# Editing a minibinder against a bacterial SCP domain protein

The target is a bacterial SCP domain-containing protein, and the starting design is an 87-residue minibinder.

Target sequence: MRLKRLGIVAASAAVLWSAIGSAAPLTVNKEVILAEHNKYRAEVGVPPLTWSNKLAEGAQRWADTIAALDQMKHSQTSGVGENLAFWSGSNPTLTTMIGMWEKEKELFTPGTFPNVSRDGKWLSVSHYTQMVWRKTTQVGCGVGHGKSDFLVCWYSPQGNFIGDAPY

Starting design: MKMEAQKDDPEQAVLRVDVEEIDGSNPLGPWFNIKVEDKKKRKKLYKLVKKIAKKYDKKLKKAKTKEEKEDLAQEAMEEIVEATKEV

Computed backbone of the complex, before any changes:
């Protein structure tokens, strides 16, 4: 009877386990993105967003573009709202990156855009106002990878109109 | 900090203004829209908004603090709001 099968298996398993220990890269997860948006929309009594693959495809192309450039730049795309974020730290999450937009809620006060911030500064709240914009019905996002990670979300119909209330 | 008006889009009846490089610690690009149904008024307003954005872009380049930059961006918004009333 041959005892030669036991020595080979242990070495292969150890090598594979050390390679698996690395943090996973940031990826698009529509369920997380929708949950983060629809949480705040529900808090203010506006209908939930639905996912648009068409918006996500456009947002993904733009996310890839700005990641390759390593620049925060708006796409100049007509007909969509556009929220941007980048992260250069380790182990980003969608919740962390969307959280930079959500944090603007702390300064938001209901009113007519641009008079929607308790600090009197419209730019402090303009990502949150798009997130909770009542007339917006769809969202789609992409993540670009470069030196930094870039999140791009597109919204339709677009929000942030002067003279309109977010909700 | 950079302030820029998008090109007029006659099909959307919309002018968009993007503000980029708002703060280095929070690298978000704030933005807003203006709806103007009348094409002639929209073209006139675009020229005014572009001129305002260029004026404040120059001022933003000279600003030294985050608070000064934010105050200038707010002043620019106030001028743009007034311009919407004049057309």
């Amino acid at each position: 009877m041959r005892l030669k099968r036991l020595g080979i298996v242990a070495a292969s398993a150890a090598v594979l386990w050390s390679a698996i220990g690395s943090a996973a890269p940031l990826t698009v997860n529509k369920e997380v993105i929708l949950a983060e948006h629809n949480k705040y929309r529900a808090e203010v009594g506006v209908p939930p967003l639905t996912w648009s693959n068409k918006l996500a495809e456009g947002a993904q192309r733009w996310a890839d573009t700005i990641a390759a450039l390593d620049q925060m730049k708006h796409s100049q795309t007509s007909g969509v709202g556009e929220n941007l974020a980048f992260w250069s730290g380790s182990n980003p999450t969608l919740t962390t990156m969307i959280g930079m937009w959500e944090k603007e809620k702390e300064l938001f006060t209901p009113g007519t855009f641009p008079n929607v911030s308790r600090d009197g500064k419209w730019l402090s709240v303009s990502h949150y106002t798009q997130m909770v914009w009542r007339k917006t019905t769809q969202v789609g996002c992409g993540v670009g990878h470069g030196k930094s990670d870039f999140l791009v979300c597109w919204y339709s119909p677009q929000g942030n109109f002067i003279g309109d209330a977010p909700y | 900090m950079k302030m820029e008006a998008q090109k007029d889009d006659p099909e959307q009846a919309v002018l968009r203004v993007d503000v980029e490089e708002i703060d280095g610690s929070n690298p978000l690009g704030p933005w807003f829209n203006i709806k103007v149904e009348d094409k002639k008024k929209r073209k006139k307003l675009y020229k005014l908004v572009k001129k305002i954005a260029k004026k404040y872009d120059k001022k933003l380049k000279k600003a030294k603090t985050k608070e000064e930059k934010e105050d200038l961006a707010q002043e620019a918004m106030e001028e743009i709001v007034e311009a919407t009333k004049e057309v």

Every structure and outcome described here comes from computation, and nothing has been measured.

The binder's third strand, residues 29 to 35, runs from the target's His74 and His127 to its Asn160–Ile162 loop. The second strand lies near the target's His74, Gln76 and Val80, while the second helix rests against the target's Pro114 and Gly120–Leu123. Each mutant is made from, and compared with, the current lead, which is initially the starting design.

## The second and third strands

The first edit is Asp18→Glu. In the binder's second strand, Asp18 lies against the target's His74 and hydrogen-bonds to its Gln76. Predicted affinity is higher, and this mutant becomes the current lead. Glu18 keeps the His74 contact but drops the hydrogen bond, and the binder's Leu28 loses touch with the target's Trp101. The contacts do not explain the gain.

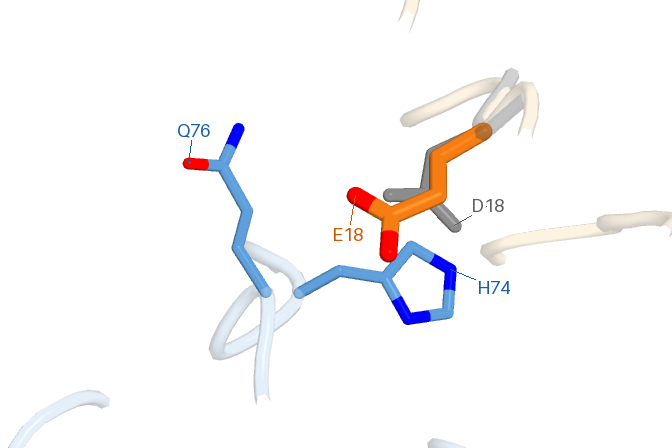
Asp18→Glu beside the target's His74 and Gln76, with the old side chain gray, the new one orange and target residues blue. In every panel, a dashed line is a polar contact in that particular model; the discussion ignores those that don't recur across predictions.

Ile34→Ala shortens a third-strand residue that leans on the target's Ile162. The change is computed to be highly unfavorable and is discarded. No reliable binding pose emerges. Isoleucine is hydrophobic and well suited to strands, so it may both cover Ile162 and steady the binder's sheet.

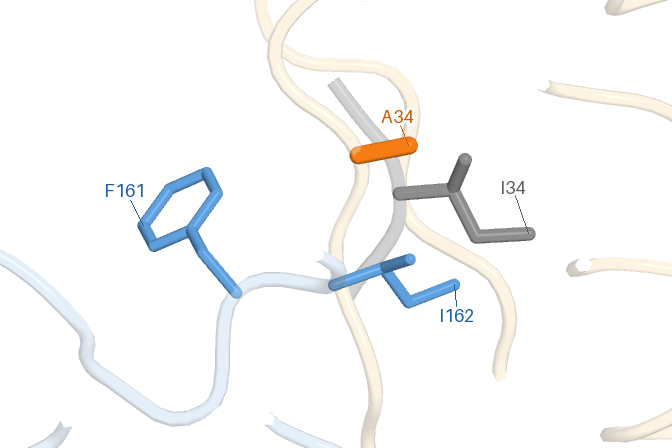
Ile34→Ala, with the target's Phe161 and Ile162.

Next comes Glu20→His + Pro30→Leu. The binder's Glu20 touches the target's Lys73 and hydrogen-bonds to the His74 backbone, while Pro30 sits against the target's Trp122, Leu123 and His127. Predicted affinity is lower, so the current lead stands. His20 trades the old contacts for Gln76, Leu30 leaves His127 but bonds to His74 through its backbone, and the binder's Trp31 loses hydrogen bonds to the target's Asn83 and Asn160. Either edit could be responsible.

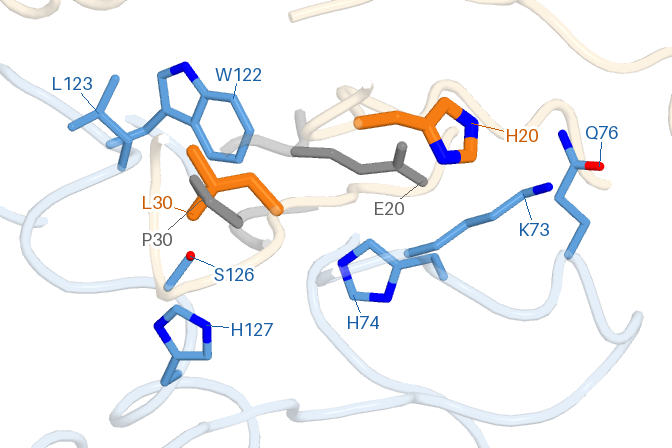
Glu20→His + Pro30→Leu among the target's Lys73, His74, Gln76, Trp122, Leu123 and His127.

Glu18→Asp + Ile34→Pro alters the binder residues touching the target's His74 and Ile162, respectively. The pair has far lower predicted affinity and is dropped. The mutant has no dependable pose. Because the starting design binds in the model with Asp18, proline is the likely cause: it lacks the backbone NH that strands use to pair.

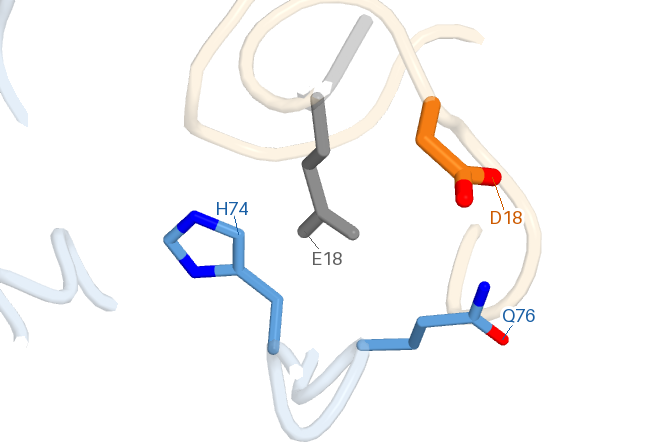
Glu18→Asp near the target's His74 and Gln76, with the mutant overlaid on the earlier design's pose.

## The hydrophobic patch around Ile162

Ile34→Phe + Met77→Val changes two binder residues that meet the target's Ile162. Met77, in the second helix, also reaches the target's Pro114 and Trp122. This combination is computed to be strongly unfavorable, and neither edit is kept. The complex cannot be placed with confidence. Phenylalanine may crowd the site, or valine may be too short and a poor fit for a helix.

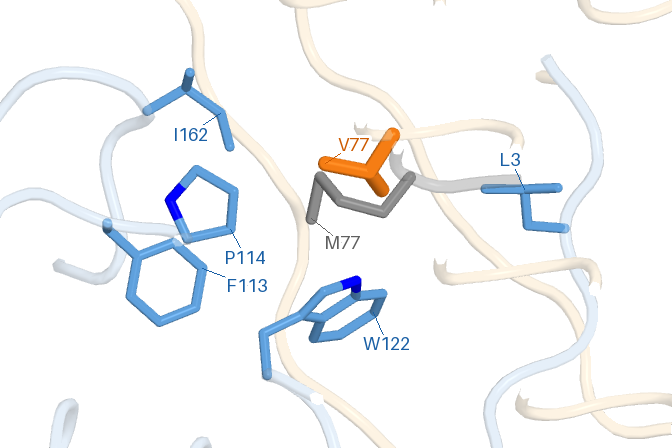
Met77→Val, with the target's Phe113, Pro114, Trp122 and Ile162.

## The second strand and the loop beyond it

In Arg16→Leu, the original arginine hydrogen-bonds to the target's Val80 backbone and to Gln158. Predicted affinity is much lower, and the edit is rejected. No convincing pose remains, probably because leucine has neither the reach nor the hydrogen-bond donors to serve these polar partners.

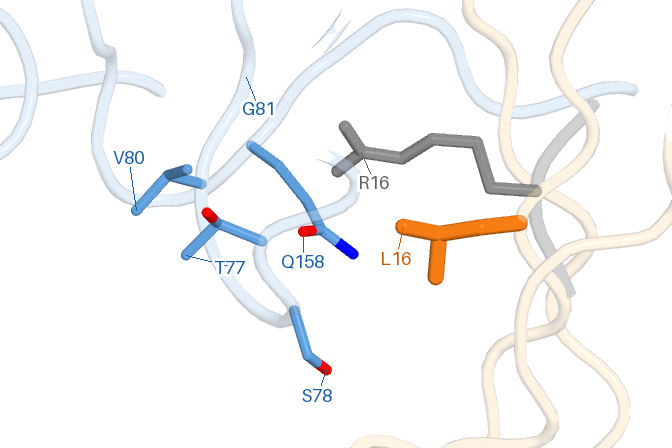
Arg16→Leu near the target's Thr77, Val80 and Gln158.

Glu18→Pro replaces the binder's glutamate beside the target's His74. Computed to be very unfavorable, it leaves the current lead in place. Pro18 makes no lasting target contact, and the pose shifts, taking the binder's Pro30 off the target's Trp122 and Leu123. A proline here plausibly distorts the strand.

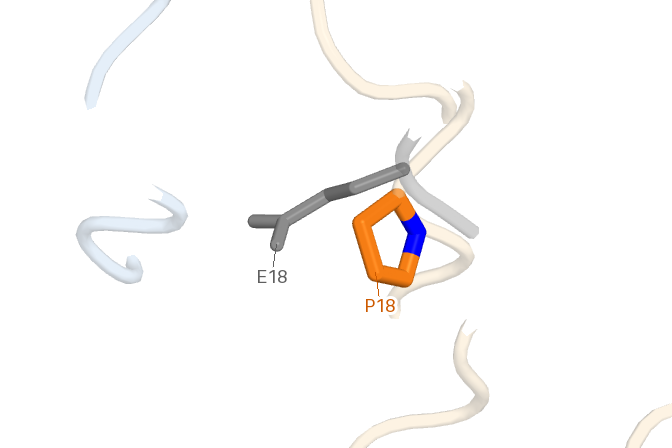
Glu18→Pro, with the old binder overlaid on the new pose and no target residue near enough to draw.

Asn26→Leu affects a binder loop residue that only grazes the target's Phe86. The mutant has lower predicted affinity and is set aside. Leucine makes just as little contact, though the binder's Ala73 gains a contact with the target's Leu123. The contacts give no clear reason, but asparagine may suit the loop's shape better.

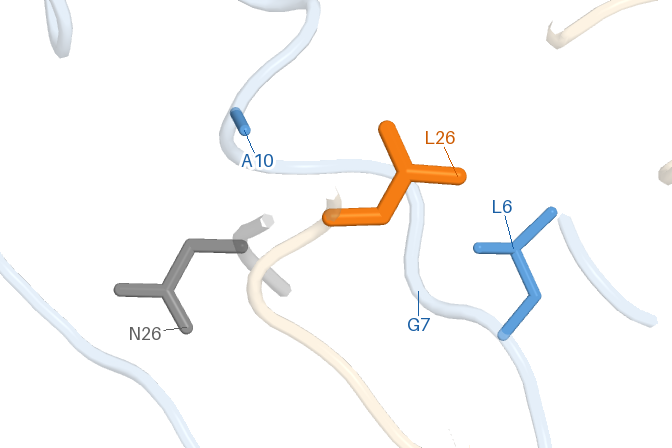
Asn26→Leu, with the old binder overlaid on the new pose and the target's Leu6, Gly7 and Ala10 drawn.

## Around His74 and Trp122

Glu18→Arg + Phe32→Leu reverses the binder's charge next to the target's His74 and shrinks a residue nestled against its Phe113, Trp122 and Ile162. Predicted affinity is far lower, so the pair goes no further. Arg18 forms a salt bridge with the target's Glu82 and hydrogen-bonds to the His74 and Ser75 backbone, while Leu32 keeps the same partners. However, the binder's Pro30 leaves Trp122 and Leu123, and Trp31 leaves His74. New polar bonds may not make up for disturbed packing, although the edits cannot be judged separately.

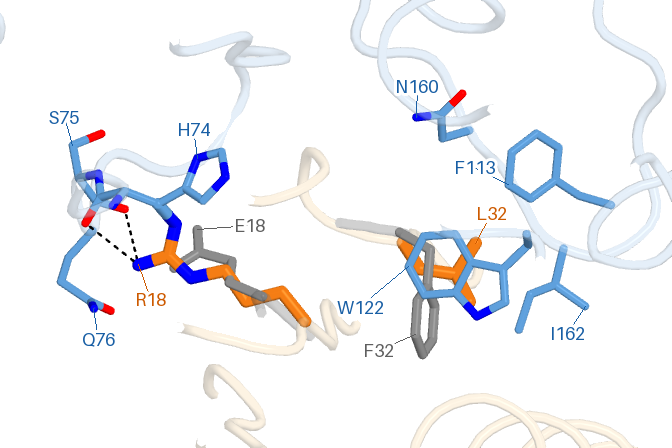
Glu18→Arg + Phe32→Leu, with the target's His74, Ser75, Phe113, Trp122 and Ile162.

Gln74→Glu changes a residue in the binder's second helix that hydrogen-bonds to the backbone of the target's Gly120 and Trp122. The edit is computed to be unfavorable and is not retained. Only the Trp122 bond survives. Glutamine can both donate and accept hydrogen bonds, whereas charged glutamate only accepts, which likely costs the Gly120 bond.

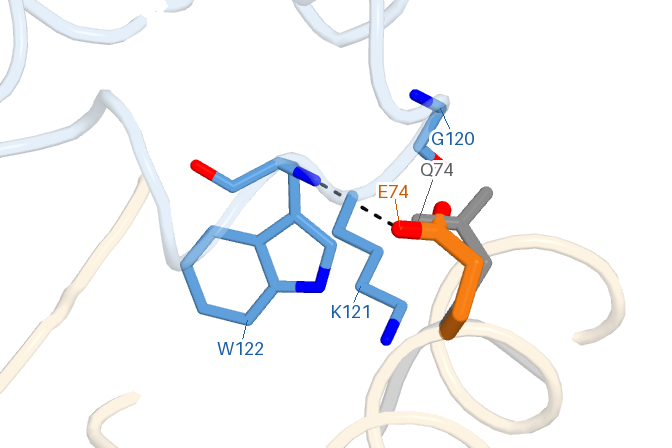
Gln74→Glu beside the target's Gly120, Lys121 and Trp122.

Pro30→Asp puts a charge where the binder's proline meets the target's Trp122, Leu123 and His127. Predicted affinity is higher, and the current lead now carries Glu18 and Asp30. The aspartate stays against Trp122 and His127 and hydrogen-bonds to the target's Ser126 and the His127 backbone. These bonds may outweigh those lost by the binder's Gly29 and Trp31.

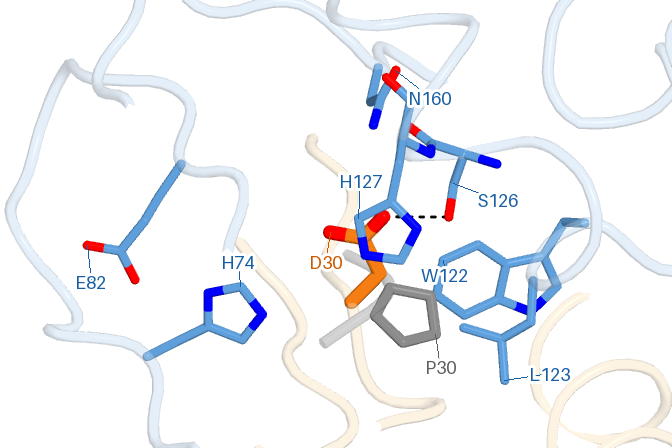
Pro30→Asp among the target's Trp122, Leu123, Ser126 and His127.

Met77→Ser replaces the binder's methionine lying across the target's Pro114, Trp122 and Ile162. This gives lower predicted affinity, so methionine stays. Serine reaches only Pro114, and the binder's Asp30 loses its hold on His127. A small polar side chain probably leaves the hydrophobic patch poorly covered.

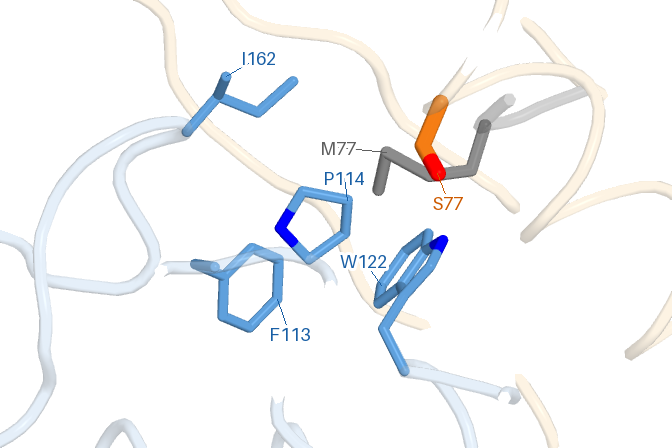
Met77→Ser, with the target's Phe113, Pro114, Trp122 and Ile162.

## The third strand along the target's Gln158–Ile162 loop

Asn33→Ile + Ile34→Phe edits neighboring binder residues. Asn33 hydrogen-bonds to the target's Gln158 and Gly159, pairs backbone to backbone with Asn160 and Ile162, and touches Phe161, while Ile34 contacts Ile162. The mutant is computed to be highly unfavorable and is abandoned. Its pose is unresolved. Isoleucine cannot make asparagine's side-chain hydrogen bonds, and Phe34 again accompanies a large predicted loss, but neither edit is tested alone.

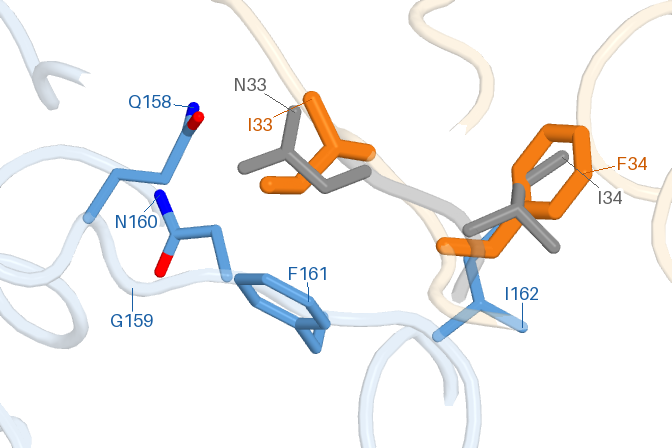
Asn33→Ile + Ile34→Phe along the target's Gln158, Gly159, Asn160, Phe161 and Ile162.

Lys35→Val shortens a binder side chain resting on the target's Phe161. Predicted affinity is much lower, and lysine is retained. Valine still touches Phe161, and the only contact lost is between the binder's Asp30 and the target's His127, which hardly explains so large a drop. Lysine's long, positively charged side chain may suit the aromatic ring better.

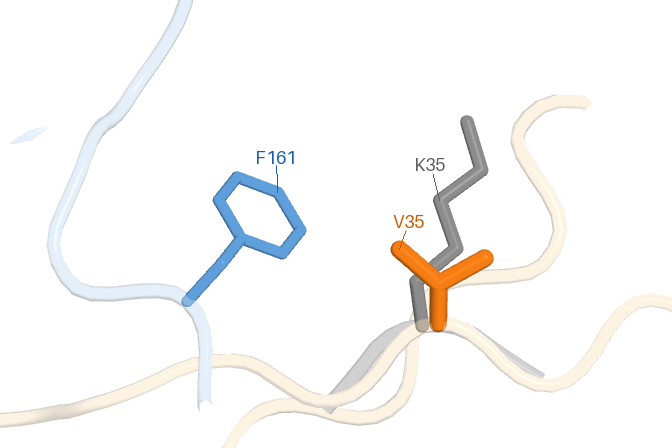
Lys35→Val next to the target's Phe161.

In Trp31→Gln + Leu60→Met, the binder's tryptophan lies among the target's His74, Gly81, Glu82, Gln130, Gly159 and Asn160, and hydrogen-bonds to the Glu82 backbone. Leu60, in the first helix, has no persistent target contact. The pair is computed to be favorable and becomes the current lead. Gln31 keeps His74 and Glu82 and regains the backbone bond to Asn160, while Met60 stays clear of the target. The binder's Met1, Gln6 and Asp9 also gain contacts, though Asp30 loses some. Glutamine may fit this polar pocket more easily, but an indirect effect of Met60 cannot be excluded.

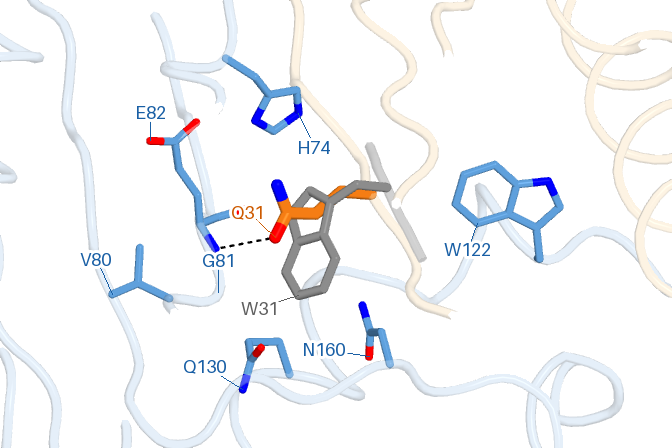
Trp31→Gln, with the target's His74, Gly81, Glu82, Gln130 and Asn160.

## What this target wants from a binder

The best design overall carries Asp18→Glu + Pro30→Asp + Trp31→Gln + Leu60→Met. Its predicted affinity is far higher than that of the starting design, and its interface is modelled with confidence.

Final design: MKMEAQKDDPEQAVLRVEVEEIDGSNPLGDQFNIKVEDKKKRKKLYKLVKKIAKKYDKKMKKAKTKEEKEDLAQEAMEEIVEATKEV

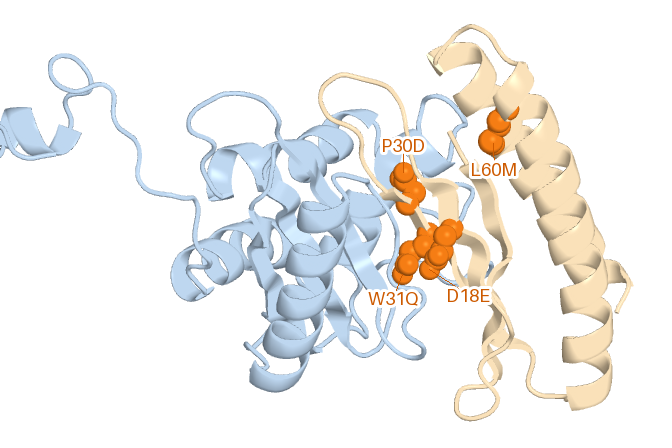
The whole final complex, with the target pale blue, the binder pale orange and side chains that differ from the start as orange spheres.

The predictions favor a third strand that pairs with the target's Asn160–Ile162 backbone and changes character along its length. At one end, they favor polar residues: Asp30 toward the target's Ser126 and His127, despite the like charge of its nearby Glu104, and Gln31 toward its Glu82, tested only with Met60. Further along, they support keeping Phe32, Asn33, Ile34 and Lys35, with the most direct evidence for Ile34 and Lys35.

Elsewhere on the binder, they favor a long hydrophobic Met77 over the target's Pro114, Trp122 and Ile162, hydrogen-bond donors at Arg16 and Gln74, glutamate at position 18 and asparagine at position 26. They disfavor proline at positions 18 and 34, smaller side chains on the hydrophobic patch, and edits that remove donors facing the target's backbone.